The target was Cas2, a CRISPR-associated endoribonuclease from Chloroflexota. Its binding site comprised one face of a beta sheet, a short helix, and a strand running into the C-terminal tail.

The target sequence was: MRCLLIYDIPNDRARQKIADACLDYGLQRIQYSAFSGNLSRTHQRELMTEVKRRLGKNAGNIQLFTFPDDIWNARRVINQGESHE

The starting design, a 93-residue minibinder, was: SEEIKAFEKLAKTGGSLNLDMDVVLDEKDKDKTVPVDVPINAIRTKNTVTFVAFIKLKDKPGKPGLMLMNTKKKKFDAEKLLELIKEVVKDIQ

Here is the predicted structure of the unmutated complex.
Amino acid sequence: MRCLLIYDIPNDRARQKIADACLDYGLQRIQYSAFSGNLSRTHQRELMTEVKRRLGKNAGNIQLFTFPDDIWNARRVINQGESHE
Amino acid sequence: SEEIKAFEKLAKTGGSLNLDMDVVLDEKDKDKTVPVDVPINAIRTKNTVTFVAFIKLKDKPGKPGLMLMNTKKKKFDAEKLLELIKEVVKDIQ
């Protein structure tokens, strides 16, 4: 199952800790506030629990999208932001 | 067009929108449209906006298509978003 985690977190420290959690789970940064990679359902739940914990009381929006691999692979993309690939 | 205005508003506000669209795939045959359902999310960050949409044919079974568009807010072009949706519709029928 392909995952896309996107966030908007104003606090720099919380944002870095959440980025670190994404990297720890093997996701790759695709934009400065977006990560993607394959995760099991169990790891998806664990990641969302961990990023919620790291967000703490800070303001923020964190969204996890999941797609079947065939739908992800057939996606159409325009990327005119920053690239981290 | 009405879709362009909706995309421009969504880019400024973020959030989600569920559009019903009749897509013209061939400009020489504007009477032939493909009705689609476009649930679309816009995620704003400091300098960028990202659109995530699943595009589904309304009148035909099949797999949805996925569209992603990431762009700097100052460079957002709703016509490019519409064009990307049309490309997905061509892919899924």

Every structure and every effect on binding was computed rather than measured.

At the outset, the binder's second and third strands lay against target I6, F65 and F67. Its fourth strand formed backbone hydrogen bonds with target R76, I78 and Q80, and its second helix covered R76 and I78. Each variant was built on the running best and compared with it.

The first variant, K46E+L66I+L84Y, was predicted to be severely damaging. Binder L66, on the fourth strand, had nestled among target F67, W72 and R75, while L84, on the second helix, had rested on target R76 and I78. The loop residue K46 had no lasting partner. The variant could not be placed reliably on the target, and the blame could not be divided among its changes.

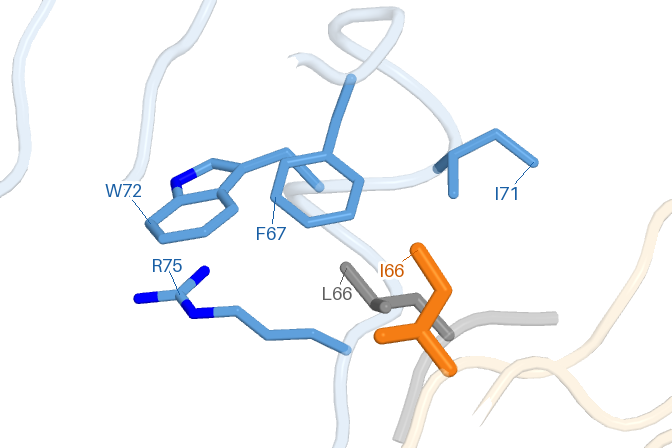
The L66I change beside target F67, I71, W72 and R75, with the old side chain gray, the new one orange and target residues blue. Only one of the repeated predictions is pictured each time, with dashes for its possible hydrogen bonds; a bond that most other predictions lack is treated as absent in the text.

With D91W, predicted affinity decreased steeply. Binder D91, on the second helix, had formed a salt bridge with target R76. Tryptophan offered bulk and no negative charge, a plausible problem beside an arginine, though no dependable model of the complex emerged to confirm it.

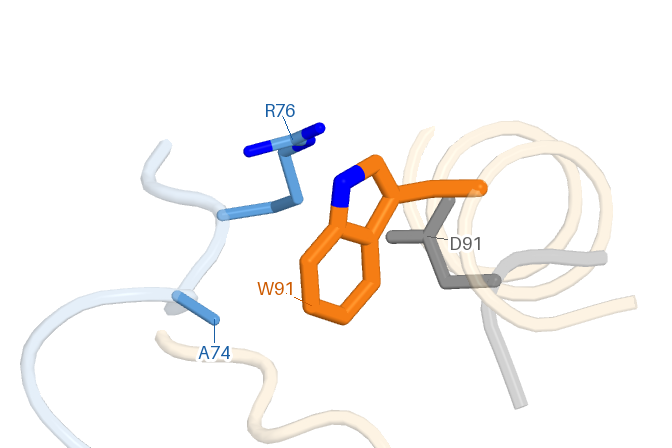
D91W on the binder, near target A74 and R76.

F54Y+P64E was predicted to be highly beneficial, and it became the running best. On the third strand, tyrosine kept the phenylalanine's contact with target F67 and also reached I71. On the fourth, glutamate only grazed target I71, where proline had packed, and binder K63 lost its salt bridge to target D70. The wider reach of the aromatic side chain may have outweighed those losses, but neither change was tested alone.

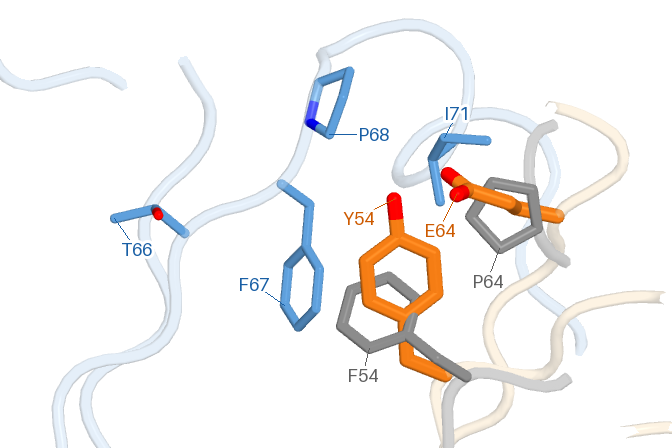
F54Y+P64E, with target T66, F67, P68 and I71.

N70R brought a large decrease in predicted affinity. Binder N70, on the fourth strand, had touched target Q31 and N79 and hydrogen-bonded to the backbone of I78, Q80 and G81. Arginine reached out to target Y32 but gave up the bonds to G81, and binder T48 and T50 lost their contacts with target G81 and Q31, respectively. The long, charged side chain seemed to loosen the hold on the tail.

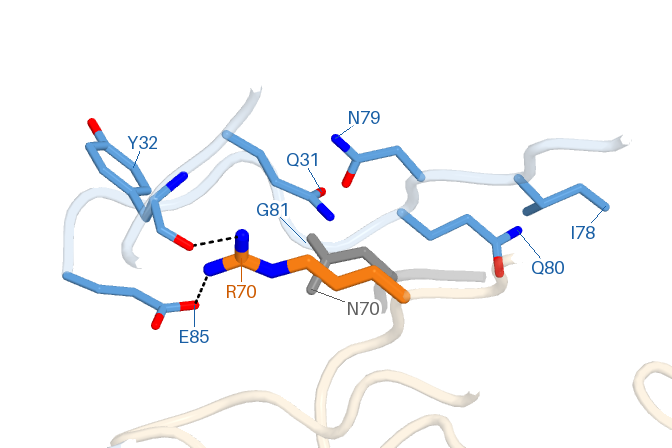
N70R among target Q31, Y32 and I78 through G81.

I43M+M67L+M69V was predicted to be deleterious. On the second strand, methionine at 43 extended from target I6 to Y7 and D8. On the fourth, L67 leaned more fully on target R76 and binder V69 stayed against target I78, while binder L84 lost its contact with R76. The fourth-strand changes may have disturbed the helix's packing, but the contacts did not settle the cause.

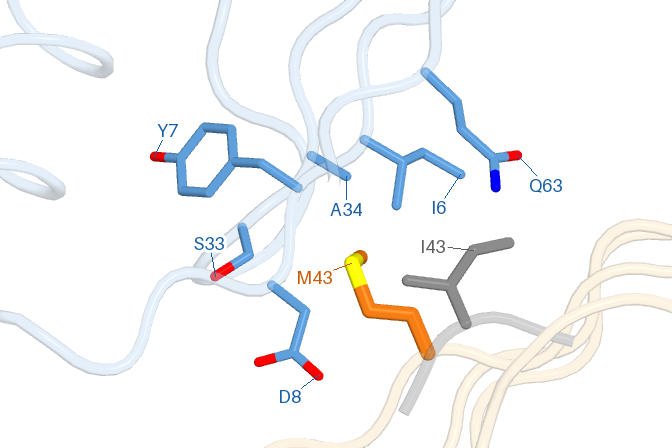
I43M beside target I6, Y7 and D8.

N41T was predicted to be neutral and was not retained. Threonine on the second strand lay against target F65 as asparagine had, suggesting that either small side chain served. Binder L68 lost contact with target W72 at no evident cost.

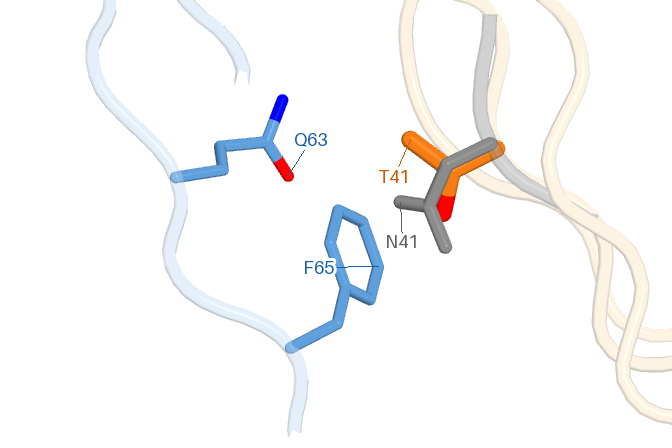
N41T next to target Q63 and F65.

For L66N, the prediction was strongly deleterious, and no trustworthy bound arrangement was found. Leucine had sat against target F67, W72 and R75. Asparagine, similar in size but polar, was probably a poor match for those largely aromatic surroundings.

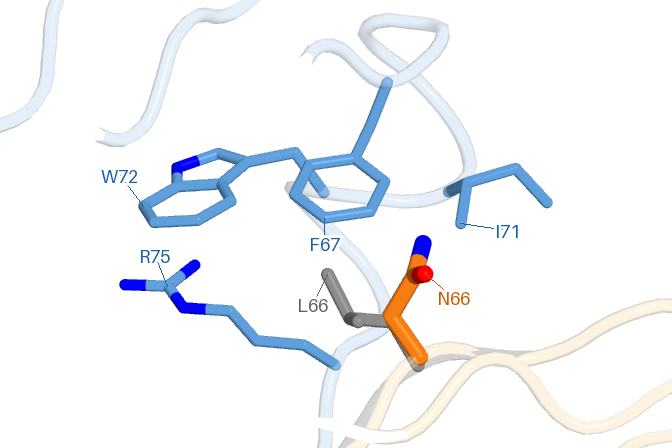
L66N, superimposed on the earlier design's pose, with target F67, I71, W72 and R75.

Predicted affinity increased with N41T+I43M+T71I, and all three changes were carried forward. T41 stayed on target F65, while the flexible M43 spread beyond target I6 to Y7, D8, N61 and Q63. On the fourth strand, the binder's new I71 settled against target Q80, which threonine had only brushed. Elsewhere, some contacts formed and others broke. N41T alone had been neutral and I43M had appeared in a losing combination, so the gain could not be assigned to any one change.

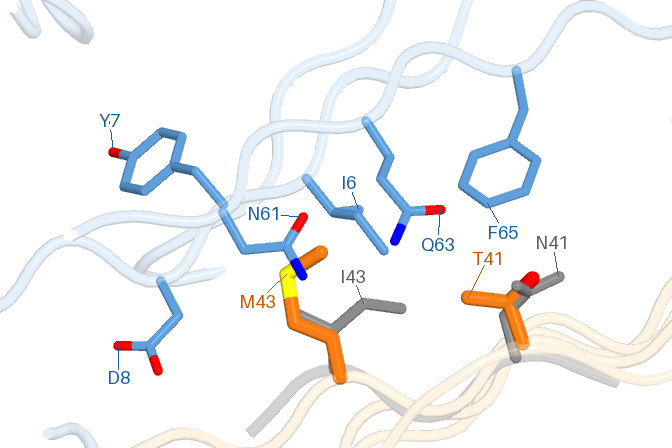
I43M+N41T over target I6, Y7, D8, N61, Q63 and F65.

M43W+L66I was predicted to be very damaging. Tryptophan kept target I6 but turned toward Y32 and A34, abandoning Y7, D8, N61 and Q63. Isoleucine retained leucine's partners and added target I71, which binder Y54 lost, and binder V52 slipped off target F65. Either the rigid ring or the beta-branched isoleucine could have upset the neighboring packing.

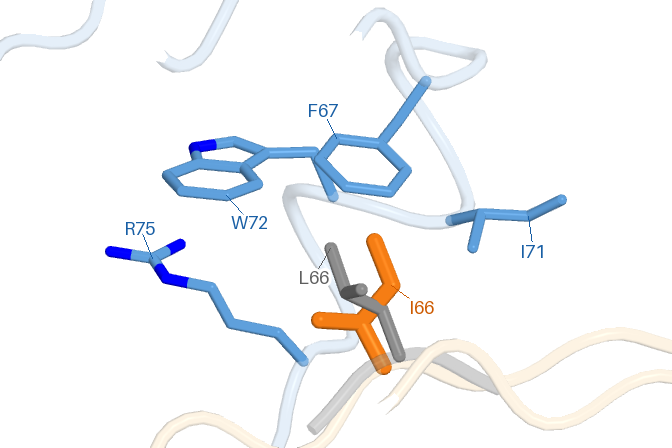
L66I amid target F67, I71, W72 and R75.

L66F sharply decreased predicted affinity and left the binder without a convincing position on the target. Phenylalanine was hydrophobic like leucine, so the result suggested that the recess formed by target F67, W72 and R75 also selected for size and shape.

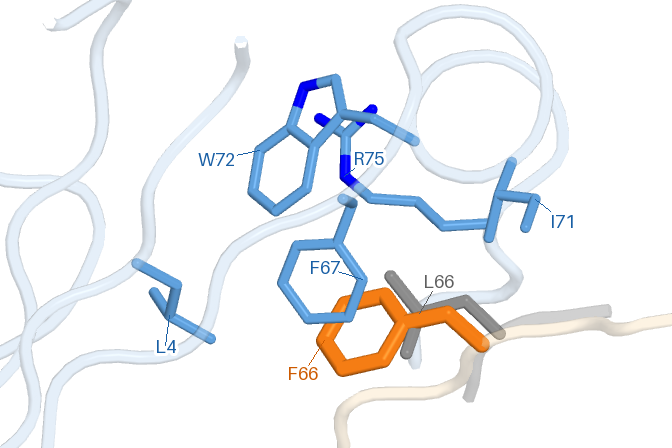
L66F with target L4, F67, I71, W72 and R75.

N70W was predicted to be highly advantageous and joined the running best. Tryptophan kept the backbone pairing with target I78 and Q80, extended it to G81, and added packing against I30, Q31, A34 and V77 to the existing contact with N79. Binder T48 engaged target G81 and E82, although binder I71 and K72 lost contacts with target Q80. The broad indole ring appeared to bridge the target's sheet and its C-terminal strand.

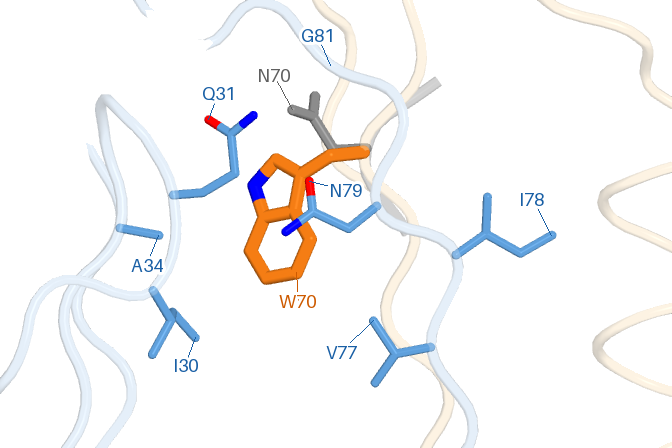
N70W among target I30, Q31, A34, V77 and N79.

With W70R+I71V came a steep decrease in predicted affinity. Arginine hydrogen-bonded to target Q31 and the backbone of Y32, but forfeited I30, A34, V77, N79 and the bond to G81. Valine rested on target Q80. Although the changes came together, the result echoed N70R, hinting that polar bonds were a poor substitute for the ring's packing.

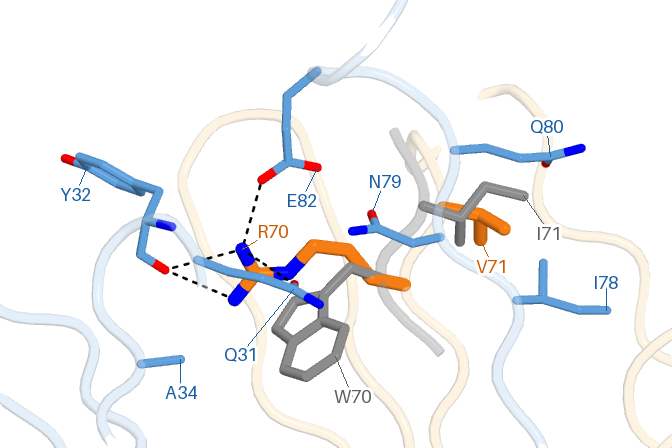
W70R+I71V near target Q31, Y32, A34, N79 and Q80.

T45S+W70N was predicted to be strongly deleterious. Binder T45, in a loop, had touched target D8 and hydrogen-bonded to E85, whereas serine held neither. Asparagine at 70 hydrogen-bonded to target N79 but no longer reached I30, Q31, A34 or V77. Both losses could have contributed.

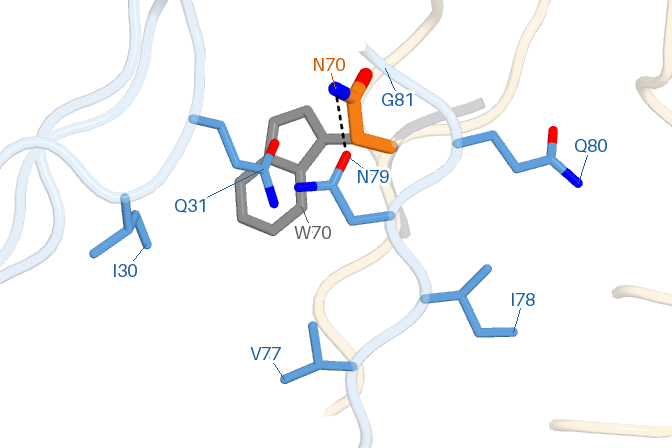
W70N beside target I30, Q31, V77 and N79.

L66F+L84I was predicted to be severely damaging, and it yielded no reliable model of the complex. It replaced the binder's leucine among target F67, W72 and R75, along with the helix leucine covering target R76 and I78. L66F alone had failed similarly in an earlier design and was probably enough to explain the result, leaving the effect of L84I unknown.

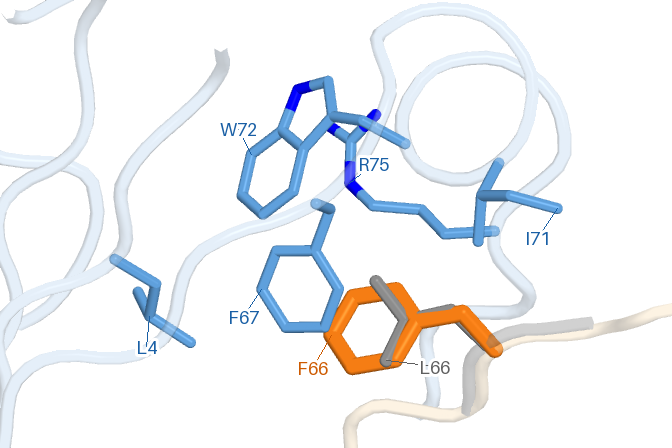
L66F surrounded by target L4, F67, I71, W72 and R75.

With E2K+W70N+K80Q, predicted affinity decreased greatly. Binder position 2, on the first helix, had no stable target contact in either form. On the second helix, glutamine at 80 stayed on target I78 but lost lysine's hydrogen bond to target Q80. Asparagine at 70 preserved all its backbone pairing this time, yet surrendered target I30, A34 and V77. That pointed again to the missing ring, without isolating it.

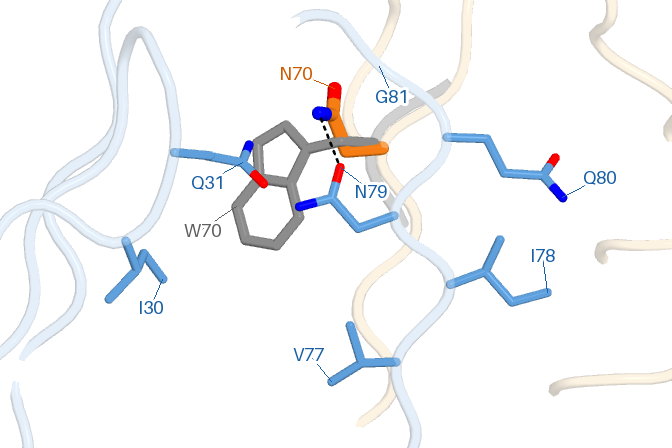
W70N with target I30, Q31 and V77 through G81.

V52W was predicted to be highly deleterious. Binder V52, on the third strand, had fitted against target L4 and F65. Tryptophan kept F65 but exchanged L4 for F67, while binder T41 and M43 lost contact with target F65 and D8, respectively, and binder T48 lost its hydrogen bond to target E82. The ring was probably too large for this spot and displaced its neighbors.

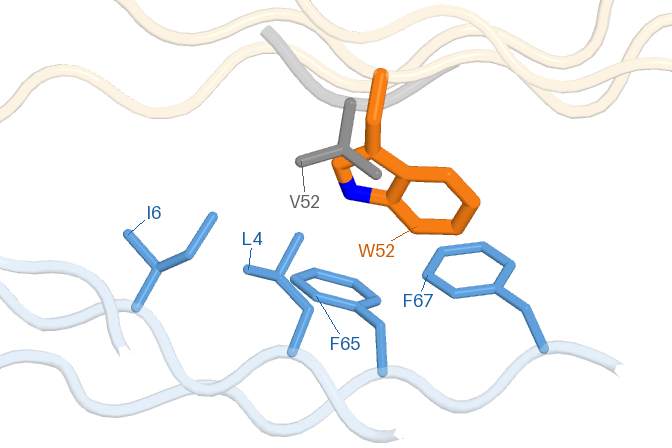
V52W against target L4, I6, F65 and F67.

The best design overall carried N41T+I43M+F54Y+P64E+N70W+T71I, and its predicted affinity was far above that of the starting design, with a confidently modelled interface.

Its sequence was: SEEIKAFEKLAKTGGSLNLDMDVVLDEKDKDKTVPVDVPITAMRTKNTVTFVAYIKLKDKPGKEGLMLMWIKKKKFDAEKLLELIKEVVKDIQ

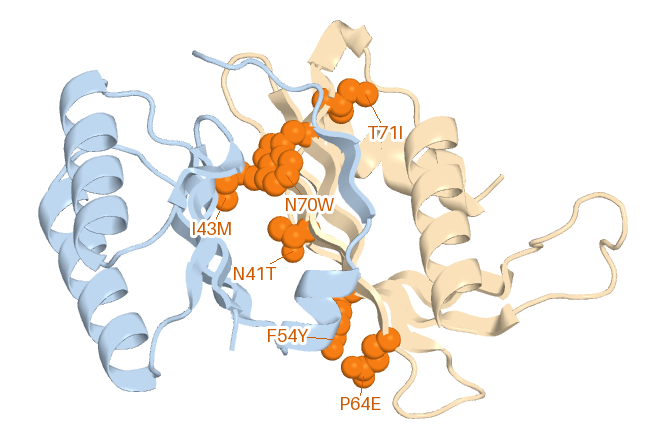
The final complex, with the target pale blue, the binder pale orange and the side chains that differ from the start as orange spheres.

Taken together, the predictions favored a binder whose fourth strand paired with the target's backbone from R76 to G81, anchored by well-fitted hydrophobic side chains. Binder position 66 preferred leucine against target F67, W72 and R75, with binder L68 packing nearby. Position 70 preferred tryptophan, spanning target I30, Q31, A34, V77 and N79. Across the binder's sheet, the favored arrangement had a compact valine at 52 and a small residue at 41, plus a flexible methionine at 43 and a tyrosine at 54, although those last two were supported only in combinations. On the binder's second helix, L84 covered target R76 and I78, while the binder's acidic E87 and D91 formed salt bridges with that arginine.

The predictions disfavored a polar or bulky aromatic residue at binder position 66, and possibly isoleucine too. They also argued against arginine or a return to asparagine at 70, crowding position 52 with tryptophan, and trading the negative charge at 91 for a large uncharged ring.